Target, a bacterial endonuclease: MTWHLYILRCCDGSLYTGIARDLQRRLHEHNHGARGARYTRSRRPVCLAYSERFESHGEALRREHQVKRMRREQKLALIRNPGLG

Starting nanobody, numbered sequentially: DVQLVESGGGLVQPGGSLRLSCAASGRTYLTPLMGWFRQAPGKAREFVVAIRRFGDSYDAVSLEGRFTISRDNAKNTVYLQINSLRPEDTAVYYCASGLVTSRSGLPTESGYDYWGQGTLVTVSS

Predicted structure:
Amino acid sequence: MTWHLYILRCCDGSLYTGIARDLQRRLHEHNHGARGARYTRSRRPVCLAYSERFESHGEALRREHQVKRMRREQKLALIRNPGLG
Amino acid sequence: DVQLVESGGGLVQPGGSLRLSCAASGRTYLTPLMGWFRQAPGKAREFVVAIRRFGDSYDAVSLEGRFTISRDNAKNTVYLQINSLRPEDTAVYYCASGLVTSRSGLPTESGYDYWGQGTLVTVSS
């Protein structure tokens, strides 16, 4: 089962990290309606800045935890020059 | 959905230059990765170059730096500058976009979810 770790760039330039199975549906939710996150709802529009694919939920969760602990500068470096995904 | 429309193909002389464009429309927040592939007559479609919305480009080493990609995020458009054109560059050039920006997906067709219809580049002698 494919899972994605993703980073969004919000309209104010802030970054949001999440995971999802259906990345296209999740991005739609972030930009429309009430099913997105509170953080991104007030900062629309948002766009997909970075993503990694994983074969398991557990791998995606571990990666999400790692990325959420990164400083903004580290997240920007990841977005600009990602390693192997 | 994302729609991709290529333009700028045509007939050019060897040694010349050409600039292709690919305009994205629809759900353009789903285009973190955009790239170019090409298919010469009788050959498999091959990777040319890709660019991330916020980051570096990646090109096929065999093309010797003759192909340069750029991106205008405000217009949701990528451009392919082709220099020092050779007869073997004759192909249909396809724009593609994908969701995964890690390096493992960039050079393979399976890393791209949306494709344009292609634009023909012919290099005559």
């Amino acid at each position: 089962m494919t899972w994605h770790l993703y980073i969004l760039r919000c309209c104010d330039g802030s970054l949001y990290t999440g995971i999802a199975r259906d990345l296209q549906r999740r991005l739609h939710e972030h930009n429309h309606g009430a099913r997105g996150a509170r953080y991104t709802r007030s900062r629309r529009p948002v766009c997909l800045a970075y993503s990694e694919r994983f074969e398991s939920h557990g791998e995606a969760l571990r990666r999400e935890h790692q990325v959420k602990r990164m400083r903004r500068e580290q997240k920007l470096a990841l977005i600009r020059n990602p390693g192997l995904g | 959905d994302v729609q991709l429309v290529e333009s700028g193909g045509g007939l050019v002389q060897p040694g010349g230059s050409l600039r292709l464009s690919c305009a994205a429309s629809g759900r353009t927040y789903l285009t973190p990765l955009m790239g170019w592939f090409r298919q010469a007559p009788g050959k498999a479609r091959e990777f040319v170059v890709a660019i991330r919305r916020f980051g570096d480009s990646y090109d096929a080493v065999s093309l010797e730096g003759r192909f340069t990609i750029s991106r205008d995020n405000a217009k949701n458009t990528v451009y392919l500058q082709i220099n020092s054109l050779r007869p073997e560059d004759t192909a249909v050039y396809y724009c593609a976009s994908g969701l995964v920006t890690s390096r493992s997906g960039l050079p393979t067709e399976s890393g791209y979810d949306y494709w344009g219809q292609g634009t023909l580049v012919t290099v005559s002698s």

None of these binders has been made or tested; all structures and binding effects are predictions.

## Trial 1

Changing binder aspartate 56 to asparagine and valine 100 to isoleucine decreases predicted affinity relative to the starting design, which remains the incumbent. Asp56 in CDR2 shares a backbone hydrogen bond with target Arg80, while Val100 in CDR3 grazes target His4, Ser51 and Arg53. The variant has no reliable pose, so the contacts cannot say which edit is responsible.

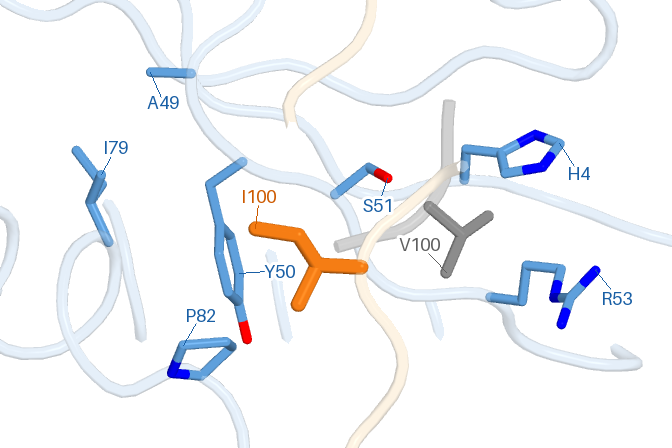
Valine 100 to isoleucine near target His4, Ser51 and Arg53, with the old side chain gray, the new one orange and target residues blue. Only one of the repeated predictions is pictured each time, with dashes for its possible hydrogen bonds; a bond that most other predictions lack is treated as absent in the text.

## Trial 2

A quick pass on binder leucine 30 to isoleucine with phenylalanine 54 to leucine suggests much weaker predicted binding. In the incumbent, Leu30 in CDR1 rests against the target helix at Gln24 and Leu27, and Phe54 in CDR2 sits among target Arg9, Cys47, Ala49 and Ile79. Both replacements are hydrophobic, yet the placement becomes uncertain, so shape may matter.

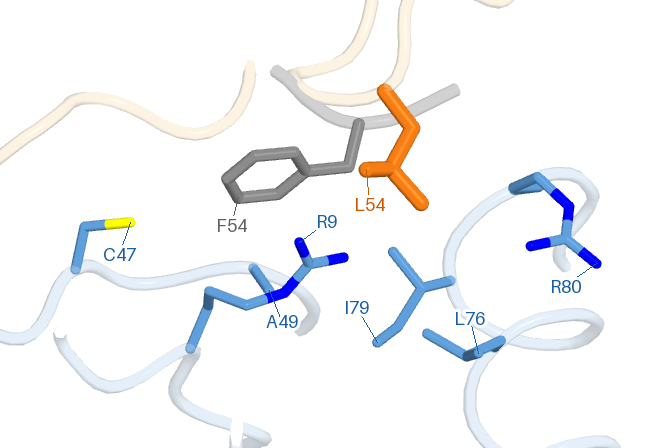
Phenylalanine 54 to leucine, overlaid on the incumbent's pose, near target Arg9, Cys47, Ala49 and Ile79.

## Trial 3

Tyrosine 29 to leucine and phenylalanine 54 to methionine in the binder produce far looser predicted binding than the incumbent. Tyr29 in CDR1 lies against target Leu27, His28, Asn31, His32 and Cys47, with a backbone hydrogen bond to Leu48. The variant cannot be placed reliably. Flexible methionine may be a poor substitute for the flat ring at 54, though either edit could be at fault.

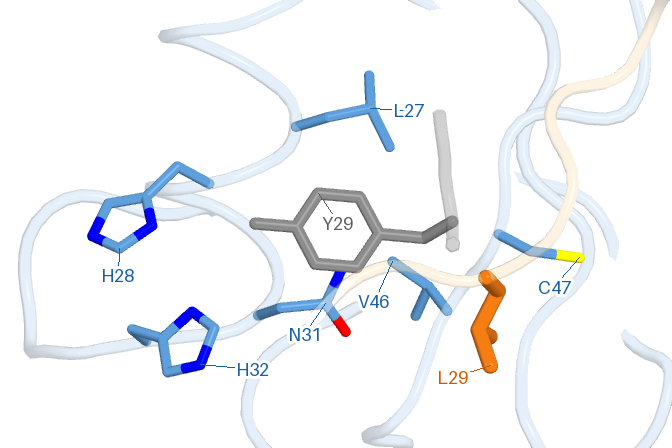
Tyrosine 29 to leucine, overlaid on the incumbent's pose, near target Leu27, His28, Asn31 and His32.

## Trial 4

With binder proline 32 to leucine and phenylalanine 54 to aspartate, the variant probably binds less strongly, according to the prediction. The incumbent's Pro32, in CDR1, touches target Leu48. No dependable pose emerges. Losing proline could loosen the loop, and aspartate brings charge to a largely nonpolar patch, albeit beside target Arg9.

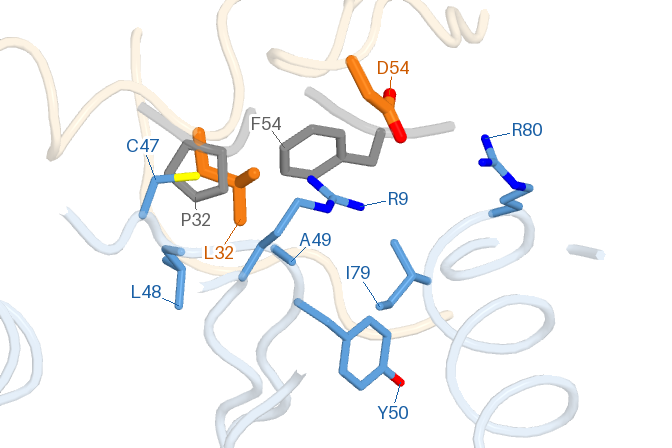
Proline 32 to leucine and phenylalanine 54 to aspartate near target Arg9, Cys47, Leu48 and Ile79.

## Trial 5

Per the model, binding moves sharply downward after binder tyrosine 29 to phenylalanine and glycine 55 to serine. The first edit removes only a hydroxyl from the ring beside the target helix. The second adds a side chain where CDR2 brushes target Ile79 and Arg80. That turn may need glycine's flexibility, but the pose is too uncertain to tell.

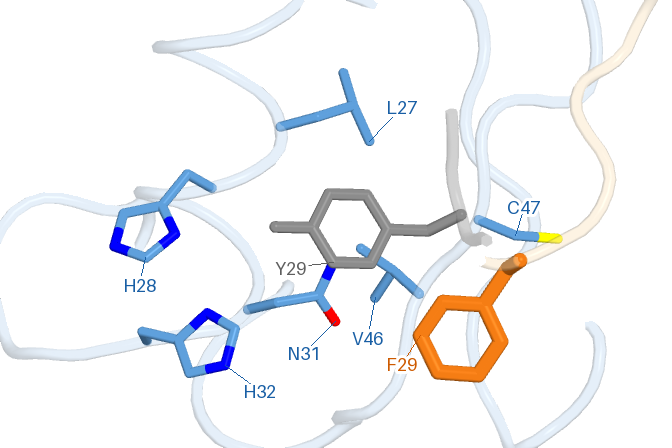
Tyrosine 29 to phenylalanine, overlaid on the incumbent's pose, near target Leu27, His28, Asn31 and His32.

## Trial 6

The variant with binder leucine 30 to methionine and proline 32 to glutamate has decreased predicted affinity. The original residues cover target Gln24, Leu27 and Leu48, and their replacements have no trustworthy placement. A carboxylate plausibly suits the greasy target Leu48 less well than proline does.

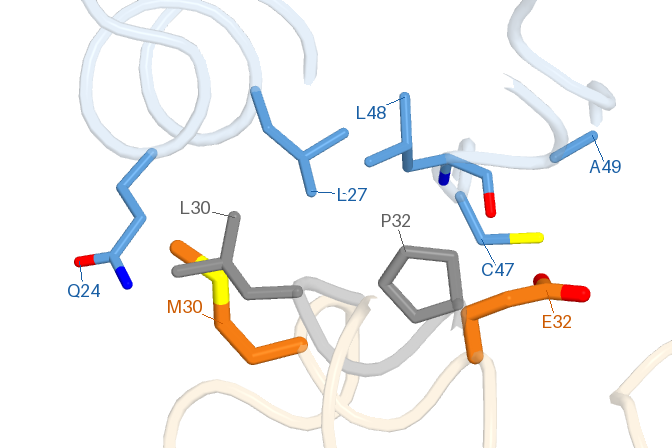
Leucine 30 to methionine and proline 32 to glutamate near target Gln24, Leu27 and Leu48.

## Trial 7

On a quick computed pass, binder tyrosine 29 to glutamate with leucine 106 to valine seems to help binding, and this variant becomes the incumbent. Glu29 keeps target Leu27, Cys47 and the backbone bond to Leu48, but gives up His28, Asn31 and His32. Binder Arg27 gains a hydrogen bond to the backbone of target Gln24. Position 106 in CDR3 makes no lasting contact either way. CDR1 may settle better against the helix, although neither edit is isolated.

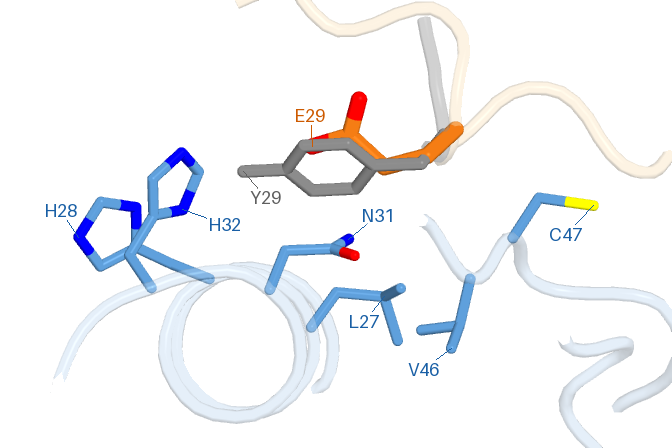
Tyrosine 29 to glutamate near target Leu27, His28, Asn31 and Cys47.

## Trial 8

Arginine 27 to asparagine and aspartate 56 to glutamate in the binder give looser modelled binding than the incumbent. Asn27 loses arginine's hydrogen bond to target Gln24, whereas Glu56 preserves the backbone bond to target Arg80. Asparagine may be too short to reach the helix, though a cost from Glu56 is also possible.

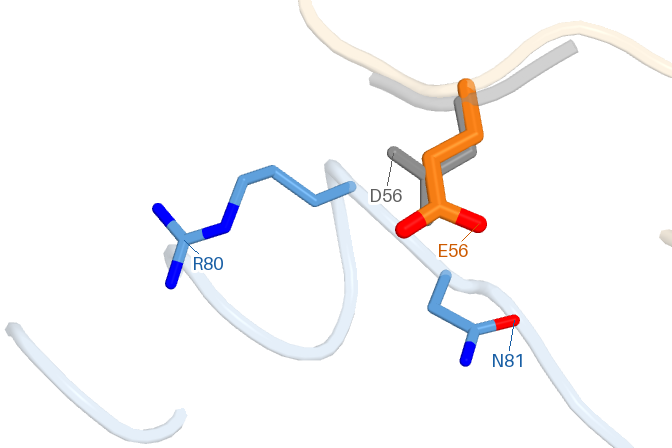
Aspartate 56 to glutamate beside target Arg80 and Asn81.

## Trial 9

The variant carrying binder glutamate 29 to tyrosine and leucine 99 to phenylalanine is expected to bind far less strongly. Leu99 in CDR3 nestles against target Leu23 and Leu48, and its backbone hydrogen-bonds to Ser51. No convincing pose survives. Phenylalanine may crowd that spot, and restoring tyrosine may undo the recent CDR1 arrangement.

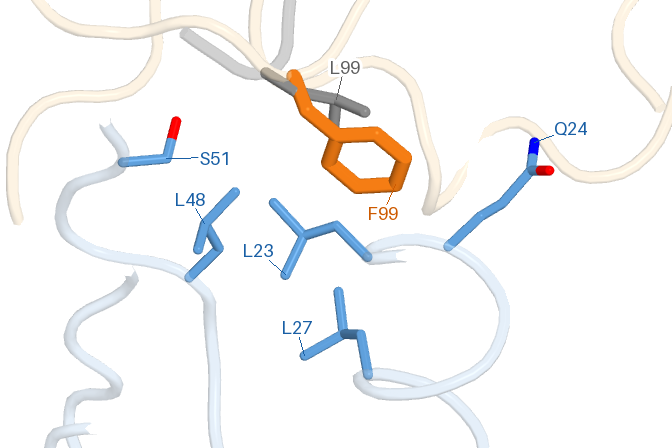
Leucine 99 to phenylalanine near target Leu23, Gln24, Leu48 and Ser51.

## Trial 10

After binder arginine 52 to serine and serine 104 to aspartate, modelled binding moves far below the incumbent's. Arg52 in CDR2 leans on target Pro82, while Ser104 in CDR3 has no persistent partner. The variant's pose is unresolved. Small, polar serine may offer too little surface to the proline ring, or the added charge may disturb CDR3.

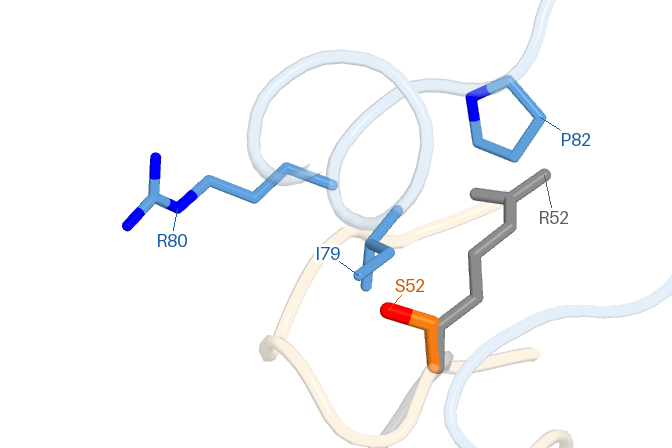
Arginine 52 to serine, overlaid on the incumbent's pose, near target Ile79, Arg80 and Pro82.

## Trial 11

Predicted affinity decreases with binder leucine 30 to glycine and threonine 101 to leucine. In the incumbent, Thr101 in CDR3 touches target Tyr50 and hydrogen-bonds to the strand backbone at Ser51. The new arrangement is uncertain, but glycine removes the side chain covering target Gln24 and Leu27, and leucine lacks threonine's hydroxyl. Either loss could matter.

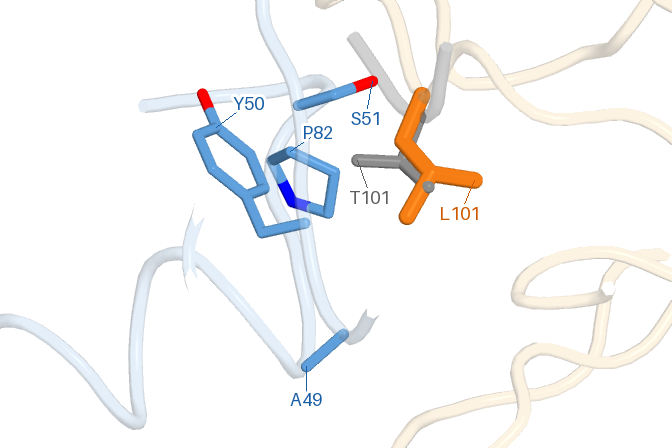
Threonine 101 to leucine near target Tyr50, Ser51 and Pro82.

## Trial 12

A quick modelling pass on binder phenylalanine 54 to tyrosine with glycine 55 to glutamate points to a large loss of binding. These edits add polarity and bulk where CDR2 meets target Cys47, Ala49 and Ile79, and no credible pose results. The fit here may be too close for either addition.

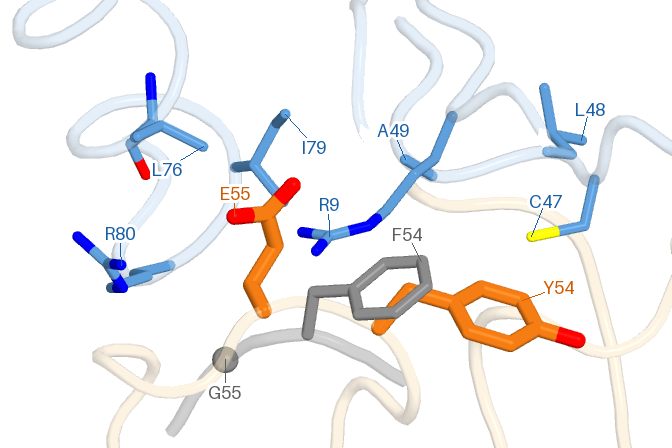
Phenylalanine 54 to tyrosine and glycine 55 to glutamate, overlaid on the incumbent's pose, near target Arg9, Cys47, Ile79 and Arg80.

## Trial 13

Arginine 52 to valine and aspartate 56 to asparagine in the binder produce much tighter predicted binding, and both enter the incumbent. Val52 retains the contact with target Pro82. Asn56 keeps the backbone bond to target Arg80 and now also lies against it. Binder Tyr58 gains a hydrogen bond to target Asn81 and binder Thr101 reaches Pro82, while binder Leu99 leaves target Leu23.

Compact, nonpolar valine may suit the proline ring and let neighboring residues approach. Asn56 also appeared in the weaker variant of trial 1, so its effect may depend on the accompanying edits.

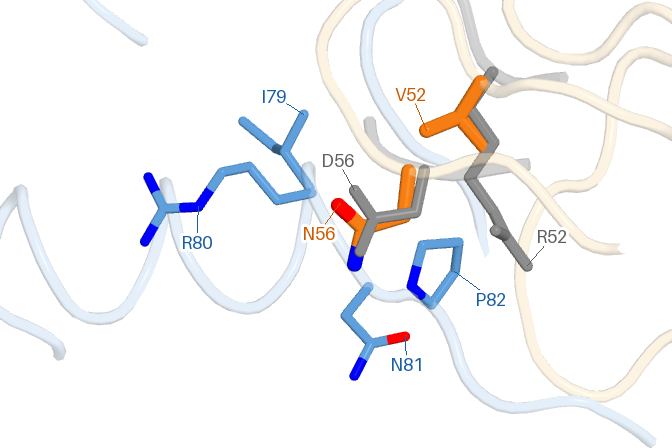
Arginine 52 to valine and aspartate 56 to asparagine near target Arg80, Asn81 and Pro82.

## Trial 14

With binder glutamate 29 to tyrosine and serine 102 to glycine, the variant probably binds much less strongly in the model. Glu29 contacts target Leu27, Cys47 and Leu48, while Ser102 in CDR3 only skims target Ser51, Glu52 and Pro82. The variant lacks a reliable pose. As in trial 9, restoring tyrosine accompanies a large drop, which hints that glutamate fits better.

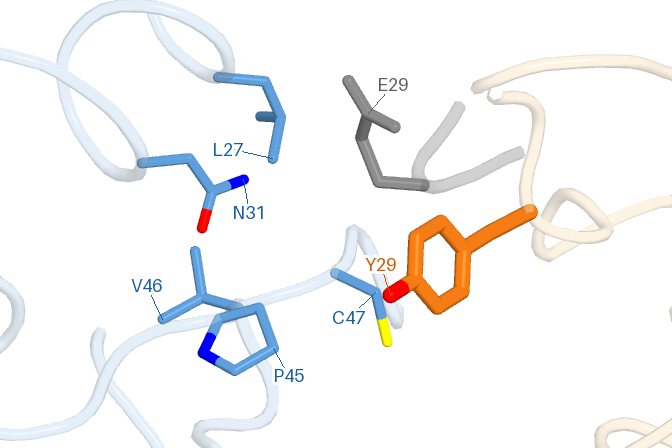
Glutamate 29 to tyrosine, overlaid on the incumbent's pose, near target Leu27, Asn31 and Cys47.

## Trial 15

Per the model, binder arginine 53 to leucine with serine 102 to glycine moves binding steeply downward. Binder Arg53 in CDR2 lies against target Cys47 and hydrogen-bonds to the Leu48 backbone, whereas leucine hardly reaches either. In CDR1, Arg27 loses target Gln24, and Glu29 loses target Cys47 and Leu48.

Gly102 gains a backbone bond to target Ser51, and binder Asn56 and Tyr58 make new contacts around target Arg80 to Pro82, without compensating. The arginine at 53 may help hold CDR1 against the target.

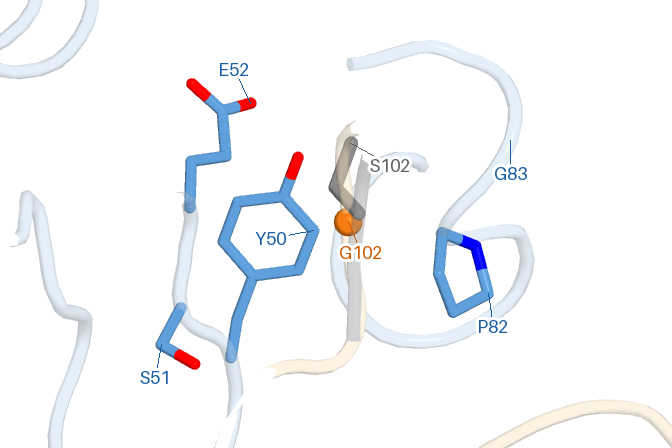
Serine 102 to glycine near target Ser51, Glu52 and Pro82.

## Trial 16

Binder serine 102 to glycine with arginine 103 to asparagine increases predicted affinity, and the variant becomes the incumbent. Gly102 again forms a backbone bond with target Ser51. The outgoing Arg103 only grazes target Gly83, but Asn103 rests against target Glu52 and hydrogen-bonds to the backbone of target Arg53. Binder Tyr58 gains contact with target Pro82. Together, the smaller residues may let CDR3 follow the strand more closely.

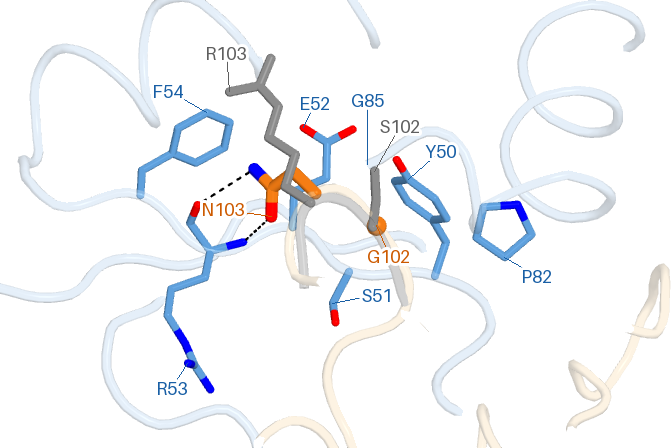
Serine 102 to glycine and arginine 103 to asparagine near target Ser51, Glu52 and Arg53.

## What the predictions favor

The best design carries Glu29, Val52, Asn56, Gly102, Asn103 and Val106. It has a confidently modelled interface and is predicted to bind far better than the start.

Final sequence: DVQLVESGGGLVQPGGSLRLSCAASGRTELTPLMGWFRQAPGKAREFVVAIVRFGNSYDAVSLEGRFTISRDNAKNTVYLQINSLRPEDTAVYYCASGLVTGNSGVPTESGYDYWGQGTLVTVSS

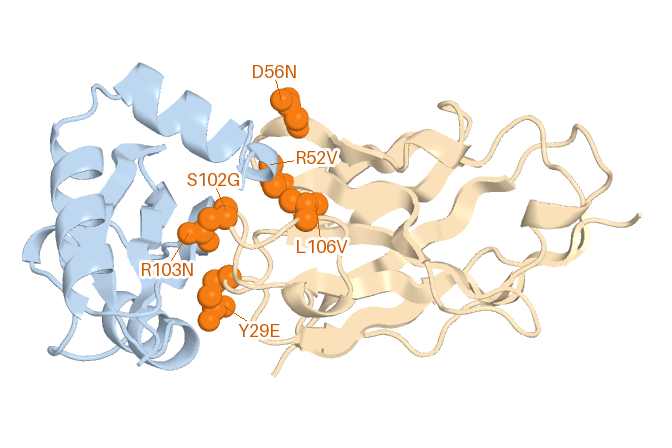
The final complex, with the target pale blue, the binder pale orange and side chains that differ from the start as orange spheres.

The predictions favor hydrogen bonding along the target strand from Leu48 to Arg53. Binder Glu29 and Arg53 engage target Leu48, while Leu99, Thr101, a flexible Gly102 and a short, polar Asn103 follow the strand from Ser51 onward. Against the target helix at Gln24 and Leu27, they favor the binder's long Arg27 and aliphatic Leu30, with Tyr114 hydrogen-bonding to Gln24.

Nonpolar target surfaces appear to want closely fitted binder side chains: Pro32 at Leu48, Phe54 among Cys47, Ala49 and Ile79, and Val52 with Tyr58 at Pro82. Neutral, polar binder Asn56 meets target Arg80 and Asn81.

The predictions discourage replacing binder Leu30, Pro32, Arg53, Phe54 or Gly55, shortening Arg27, enlarging Leu99, restoring tyrosine at 29, or placing serine at 52 or leucine at 101. Because all edits came in pairs, these preferences for individual positions remain inferences.